The target was a DUF3846 domain-containing protein.

Target sequence: MSNKTFDLDARTQMPSLYDPDVANDALEAFVEPDDRLAGGLAFLFCDADGRLLQPVLVADVPDPPSEEQRWTAIRWATALCEMVSDEHSGPLGLVMAMVRETGPVSDEDRAWHQVALEACAEAEVPLIGMHLVTLDGALVLPTASRAA

Starting minibinder sequence: MSREMRREIEDIVREALEEGATELTVEYERTKDGGIYADAATIRFKLGGRRYKLLGETFFEDEEAEETEENRPSARRFKATYDQFLRDVRAAR

Co-folded model of the target and the binder:
């Protein structure tokens, strides 16, 4: 499929964020190069069909964060999913991204990924994917159950 | 900017300033491509020791369109996101 639906509809009708390439494209569009230099966390909230509802970026995240700080940041995101779920016919989903200047994926990213998995399971929020956004682009972190 | 989105942004700005937000900016841009207009508003602010960026977008056909039911959910999501920030800031005080 050409990107007509993607490019034009990135603003009118977003394809499903359950496709990691779609999520990467949305993250690259939302997270500007200056945001990547500053660092932080990005969250993409979507409906049950994976349609993007609200992108959010949070900067000034401690580096390295304590585990309590990781939980606090991600529980904010899962609580928002719970709060707005009453307005939809199904659960909101969450794409999360670490944002920084350069890669590669590191132990700090894996620590964020672990807390995201645990916090989303606690809140019964689908964690659609965990991503890293750098000046080189966006990528999805592998999980043991991604294929299943 | 649609009237509903403008109202929600104005409410957010007022409430953020009442809660002590600083470095607050609102950037607005209208673009068009192939007869589709997009209004985009970016809100940035610092609250509770952290900086936040929110983006809201509304899309229109070739003709000027009034606020529709399809646009209202975007404004509500904007508001809901901001309300959650306030709850976290208040809980941390």
């Amino acid at each position: 499929m050409s990107n007509k639906t993607f490019d034009l509809d990135a603003r009118t009708q977003m394809p499903s964020l359950y496709d990691p390439d779609v999520a990467n494209d949305a993250l690259e569009a939302f997270v500007e190069p200056d945001d990547r230099l500053a660092g932080g966390l990005a969250f993409l909230f979507c409906d049950a069909d994976g349609r993007l509802l609200q992108p959010v970026l949070v900067a000034d995240v401690p580096d390295p964060p304590s585990e309590e700080q990781r939980w606090t940041a991600i529980r904010w995101a899962t609580a928002l999913c719970e709060m707005v779920s009453d307005e939809h016919s199904g659960p909101l989903g969450l794409v999360m991204a670490m944002v920084r200047e350069t890669g590669p994926v590191s132990d700090e990213d894996r620590a964020w990924h672990q807390v995201a998995l645990e916090a989303c399971a606690e809140a019964e929020v689908p964690l659609i994917g965990m991503h890293l956004v750098t000046l080189d682009g966006a990528l999805v972190l592998p999980t043991a159950s991604r294929a299943a | 900017m649609s009237r509903e989105m403008r109202r929600e942004i104005e409410d957010i700005v007022r409430e953020a300033l009442e809660e002590g937000a600083t470095e607050l900016t609102v950037e607005y841009e209208r673009t068009k491509d192939g007869g589709i207009y997009a209004d985009a508003a970016t809100i940035r602010f610092k609250l509770g020791g952290r900086r936040y960026k929110l983006l809201g977008e509304t899309f229109f056909e070739d003709e000027e369109a009034e606020e529709t039911e399809e646009n209202r959910p975007s404004a509500r999501r904007f508001k809901a996101t901001y309300d959650q920030f306030l709850r976290d800031v208040r809980a941390a005080r």

All structures and changes in binding described here were computed predictions, not laboratory measurements.

## Trial 1: p.Phe78Leu

Predicted binding by the p.Phe78Leu variant far surpassed that of the starting design, the initial baseline. In the binder's second helix, phenylalanine and leucine alike only grazed target Gln54. The binder shifted, however, and its Gln84 gained a hydrogen bond to the backbone of target Trp76. The smaller hydrophobic side chain may have let the helix settle more favorably. This variant became the baseline.

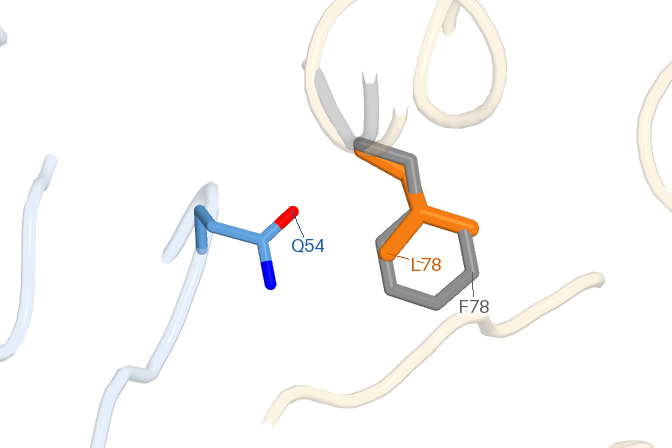
The p.Phe78Leu site beside target Gln54, with the old side chain in gray, the new one in orange and the target in blue. Each close-up shows one of several predicted models, with close polar atoms joined by dashes; only those that persist from model to model count as bonds in the text.

## Trial 2: p.Asn71Val and p.Leu78Ser

With p.Asn71Val and p.Leu78Ser in the second helix, predicted affinity decreased sharply, and the baseline stayed. Binder Asn71 had made no persistent target contact, and Leu78 had only brushed target Gln54. The variant could not be placed reliably on the target. Polar serine may have removed hydrophobic support for the helix, but neither mutation was tested alone.

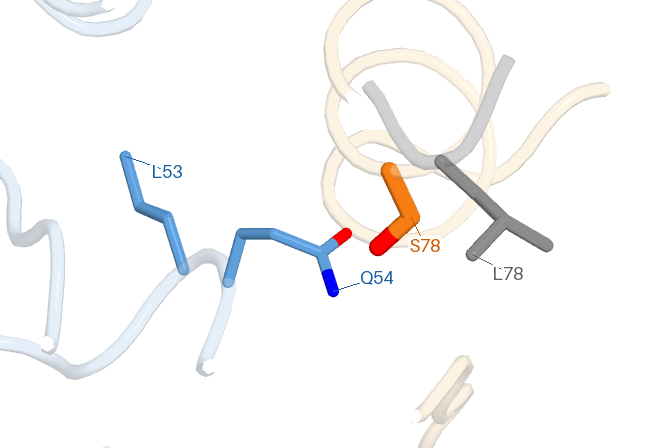
The p.Leu78Ser mutation, overlaid on the baseline pose near target Leu53 and Gln54.

## Trial 3: p.Ser74Arg

Following p.Ser74Arg, the modelled complex was much less stable. Neither side chain at this second-helix position engaged the target steadily, yet the binder moved. Its Arg44 lost salt bridges to target Glu32 and Asp35, while new contacts, including binder Ile12 against target Leu80, apparently failed to compensate. Local contacts did not explain the movement. The baseline was retained.

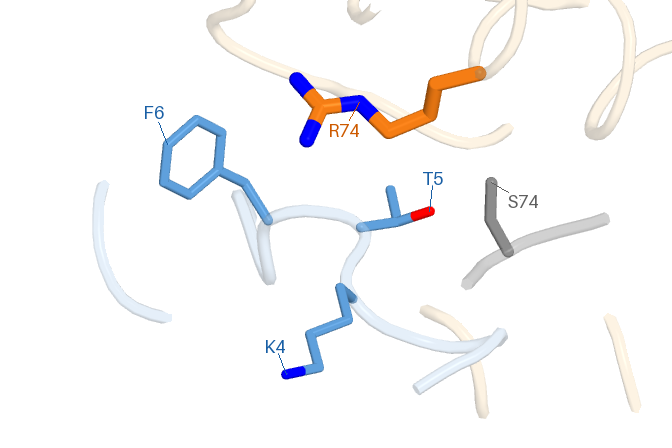
The p.Ser74Arg site with target Lys4, Thr5 and Phe6, with the old binder overlaid on the new pose.

## Trial 4: p.Phe85Trp

When p.Phe85Trp was introduced, predicted binding declined steeply. From the binder's second helix, Phe85 had rested against a hydrophobic patch formed by target Val56, Val58 and Trp76. Tryptophan kept only the Val58 contact, and the binder shifted, suggesting that the larger ring fitted the patch poorly. The mutation was dropped.

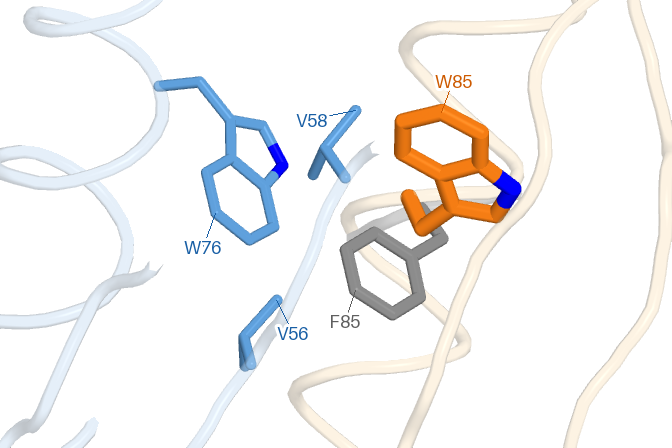
The p.Phe85Trp site with target Val56, Val58 and Trp76.

## Trial 5: p.Ala80Trp and p.Thr81Asn

The variant carrying p.Ala80Trp and p.Thr81Asn was predicted to lose much of the baseline's affinity and was set aside. In the second helix, binder Ala80 had lightly touched target Leu80 and Val84, while binder Thr81 had packed against target Gln54 and Leu80. No dependable pose emerged for the variant. Crowding by tryptophan or loss of threonine's methyl group could each have disturbed this largely nonpolar contact.

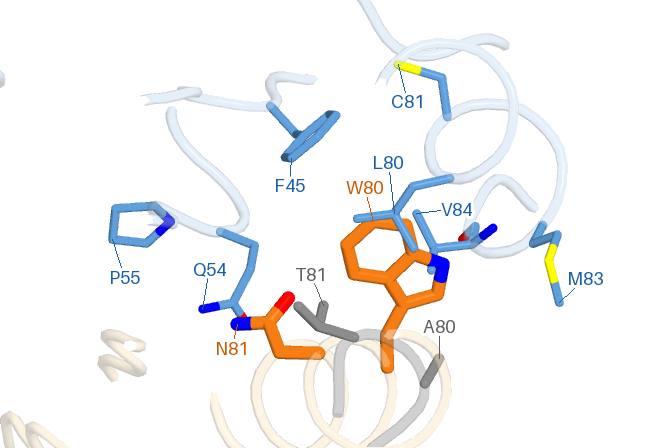
The p.Ala80Trp and p.Thr81Asn mutations, overlaid on the baseline pose near target Gln54, Leu80, Met83 and Val84.

## Trial 6: p.Arg50Met and p.Arg77Ile

Per the model, p.Arg50Met with p.Arg77Ile probably impaired recognition severely. On the binder's third strand, Met50 kept arginine's contact with target Val58 and also reached Val61, Pro62 and Ala73. In its second helix, Ile77 lost arginine's packing against target Leu53. The binder shifted, breaking its Arg44 salt bridges and the hydrogen bond from its Lys53 to the backbone of target Phe30. Added hydrophobic packing seemed a poor exchange for these polar contacts, though neither mutation could be singled out. The baseline stood.

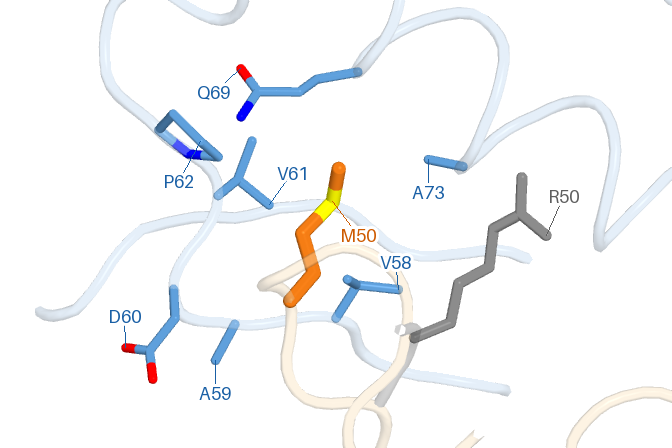
The p.Arg50Met site with target Val58, Val61, Pro62 and Ala73, with the old binder overlaid on the new pose.

## Trial 7: p.Leu78Ser and p.Phe85Leu

Predicted binding by the variant with p.Leu78Ser and p.Phe85Leu trailed far behind that of the baseline, which was kept. Binder Leu78 had scarcely met the target, whereas Phe85 had covered target Val56, Val58 and Trp76. The variant's placement was uncertain. Leucine may have underfilled that patch, or serine may have weakened the binder's own packing.

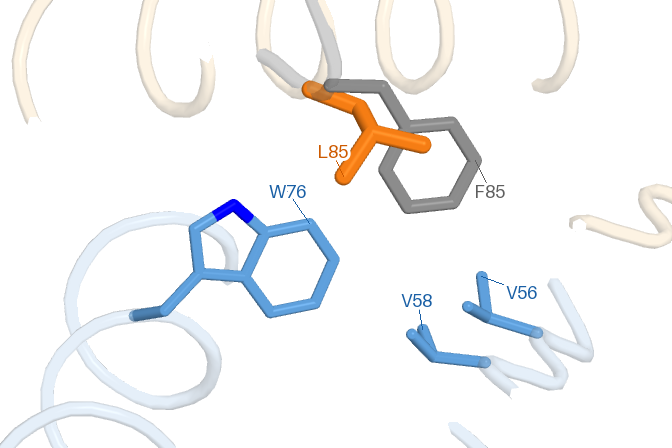
The p.Phe85Leu mutation, overlaid on the baseline pose near target Val56, Val58 and Trp76.

## Trial 8: p.Arg44Pro and p.Arg72Asn

With p.Arg44Pro and p.Arg72Asn on the binder, computed affinity decreased greatly, and both were discarded. Arg44, on the second strand, had formed salt bridges with target Glu32 and Asp35, while Arg72, in the second helix, had no lasting target contact. No reliable pose was obtained. Proline was the likelier cause, although not isolated, because it removed the charge and lacked the backbone amide hydrogen used in strand pairing.

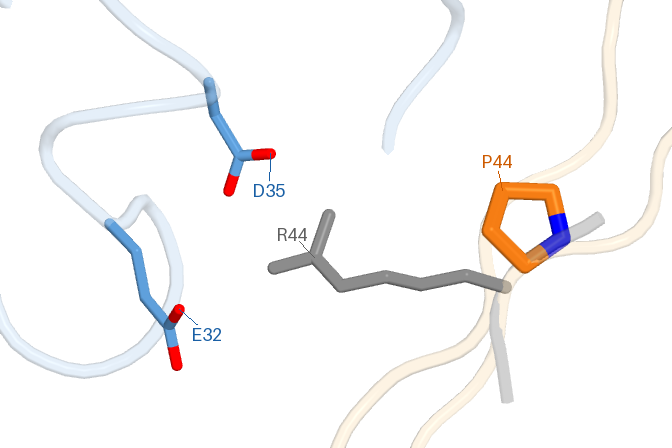
The p.Arg44Pro site with target Glu32 and Asp35.

## Trial 9: p.Ile36Val

Following p.Ile36Val, the predicted complex was far less stable. Ile36, on the binder's second strand, had leaned against target Ala10, but valine made no steady contact. As the pose shifted, binder Gln84 lost its hydrogen bond to target Trp76, and binder Phe85 left target Val56. Side-chain reach therefore appeared to matter at this position. The baseline kept isoleucine.

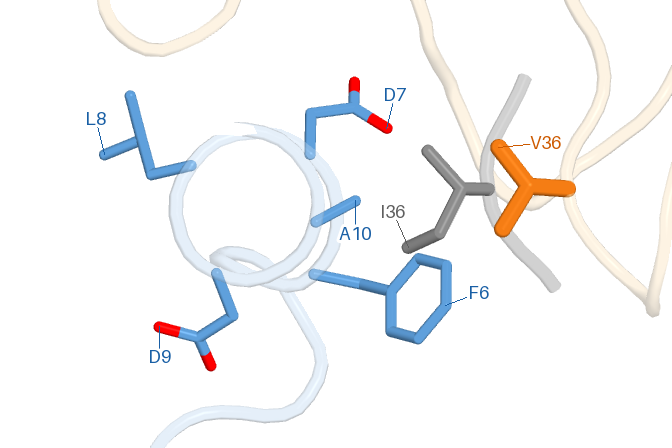
The p.Ile36Val site beside the target segment from Phe6 to Ala10.

## Trial 10: p.Ser74Arg and p.Arg77Leu

When p.Ser74Arg and p.Arg77Leu were introduced together, predicted binding improved. Binder Arg77 had packed only against target Leu53, whereas Leu77 nestled among target Leu53, Gln54, Val84 and Leu92, a mostly hydrophobic surface suited to leucine. Unlike serine, binder Arg74 hydrogen-bonded to the backbone of target Leu52 and lay against Leu53.

Because p.Ser74Arg alone had fared badly on the same baseline, Leu77 accounted for the reversal, perhaps by seating the helix where arginine could find a partner. Leu77 was not tested without Arg74. Both mutations entered the baseline.

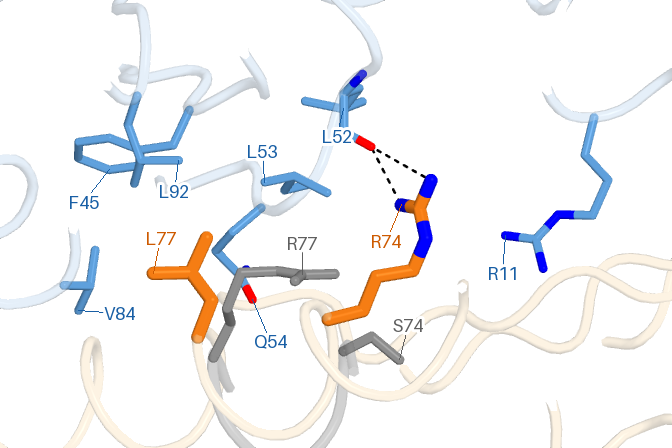
The p.Ser74Arg and p.Arg77Leu sites with target Leu52, Leu53, Gln54, Val84 and Leu92.

## Trial 11: p.Phe60Ser and p.Pro73Arg

The variant with p.Phe60Ser and p.Pro73Arg was predicted to gain affinity and became the baseline. Binder position 60, on the third strand, had no steady target contact before or after. In the second helix, Pro73 had skimmed target His88, while Arg73 lightly touched target Asp47, Leu53 and Leu92. Binder Leu77 lost packing against target Leu80. These contacts did not explain the gain, though replacing a helical proline or bringing positive charge near Asp47 might have helped. Neither mutation was isolated.

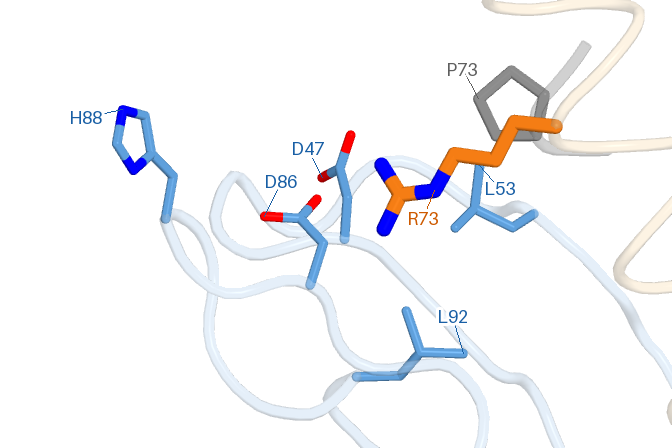
The p.Pro73Arg site with target Asp47, Leu53, His88 and Leu92.

## Trial 12: p.Lys53Phe

According to the model, p.Lys53Phe probably caused a large loss of recognition. On the binder's third strand, Lys53 had formed salt bridges with target Glu32 and Asp35, hydrogen-bonded to the backbone of target Phe30 and paired backbone to backbone with target Leu57. Phenylalanine merely packed against target Phe30 and Pro55. Binder Arg51 also lost its backbone bond to target Ala59, suggesting that lysine's charged tip had helped align the strands. The baseline was unchanged.

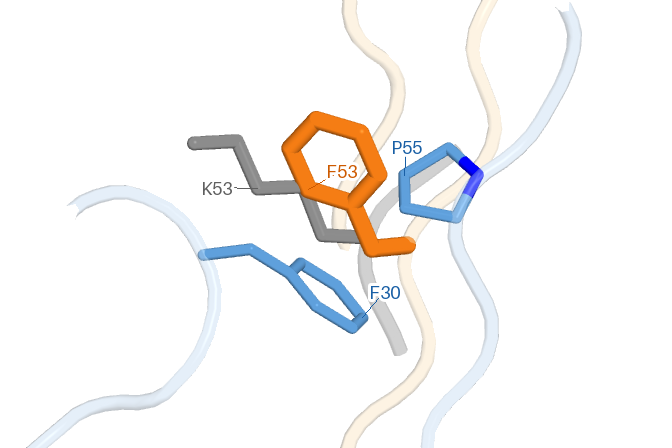
The p.Lys53Phe site with target Phe30 and Pro55, with the old binder overlaid on the new pose.

## Trial 13: p.Ile36Met

Predicted binding by the p.Ile36Met variant resembled that of the baseline. Methionine only brushed target Ala10, where isoleucine had packed against it. This long, flexible side chain may have preserved enough of the reach that valine lacked. With no clear advantage, it was not carried forward.

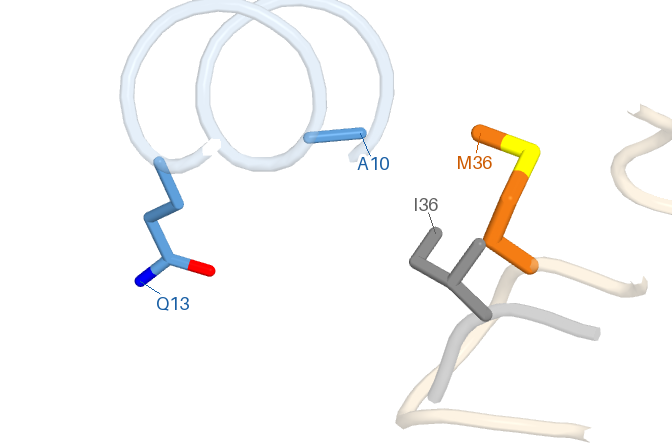
The p.Ile36Met site with target Ala10 and Gln13.

## Trial 14: p.Arg50Leu

With p.Arg50Leu on the binder, expected affinity fell far below that of the baseline, which was retained. Leucine kept arginine's contacts with target Val58 and Val61 and added Ala73, but the binder adopted a different pose. As with methionine in trial 6, a nonpolar residue here may have drawn the strand toward Ala73 at the expense of the wider interface.

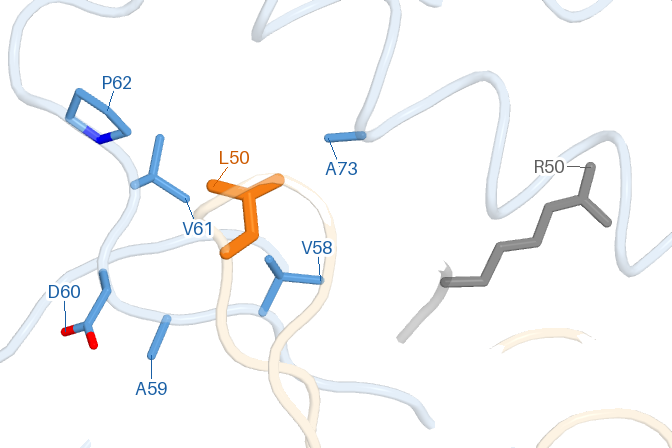
The p.Arg50Leu site with target Val58, Val61 and Ala73, with the old binder overlaid on the new pose.

## Trial 15: p.Lys53Leu and p.Leu54Asp

Following p.Lys53Leu and p.Leu54Asp, the computed complex was much less stable, and neither mutation was kept. No trustworthy pose was found. Leucine could not replace lysine's salt bridges to target Glu32 and Asp35, and aspartate put a charge where binder Leu54 had packed against target Val56. Either change could have disrupted the third strand's fit.

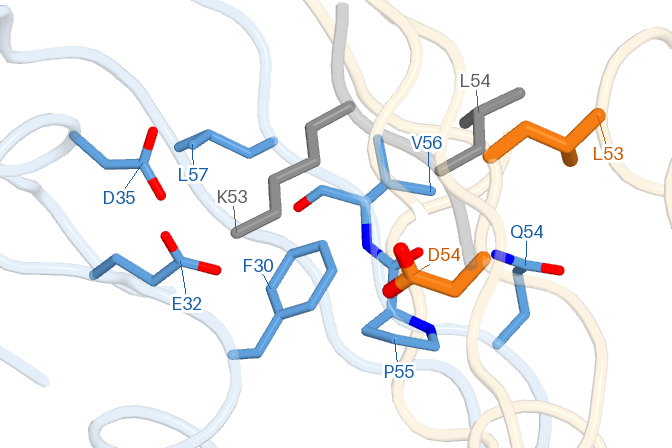
The p.Lys53Leu and p.Leu54Asp mutations, overlaid on the baseline pose near target Phe30, Glu32, Asp35, Val56 and Leu57.

## What the predictions favored

The best design came from trial 11 and carried p.Phe60Ser, p.Pro73Arg, p.Ser74Arg, p.Arg77Leu and p.Phe78Leu. Its interface was confidently modelled, and its predicted binding far exceeded that of the start.

Final sequence: MSREMRREIEDIVREALEEGATELTVEYERTKDGGIYADAATIRFKLGGRRYKLLGETFSEDEEAEETEENRRRARLLKATYDQFLRDVRAAR

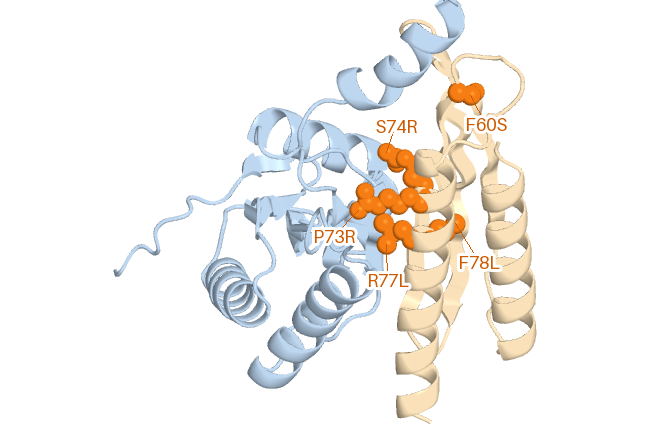
The whole final complex, with the target in pale blue, the binder in pale orange and side chains that differ from the start as orange spheres.

The predictions favored a binder that paired its third strand with the target, through backbone hydrogen bonds from binder Arg51 and Lys53 to target Ala59 and Leu57. Positive side chains supported this pairing: binder Arg44 and Lys53 met target Glu32 and Asp35, and binder Arg51 met target Asp60. Nonpolar packing came from binder Leu54 against target Val56, and from isoleucine at binder position 36, where methionine was tolerated.

On the binder's second helix, the predictions favored Phe85 against target Val56, Val58 and Trp76, with binder Thr81 and Gln84 against target Trp76 and Leu80. They preferred leucine at binder position 78, and accepted Arg74 only alongside hydrophobic Leu77.

The single changes to avoid in the binder were valine at 36, leucine at 50, phenylalanine at 53 and tryptophan at 85. Proline at 44, aspartate at 54, serine at 78 and extra bulk at 80 were also suspect, although tested only in pairs. Added hydrophobic contact was favored only when the strand pairing and its salt bridges stayed in place.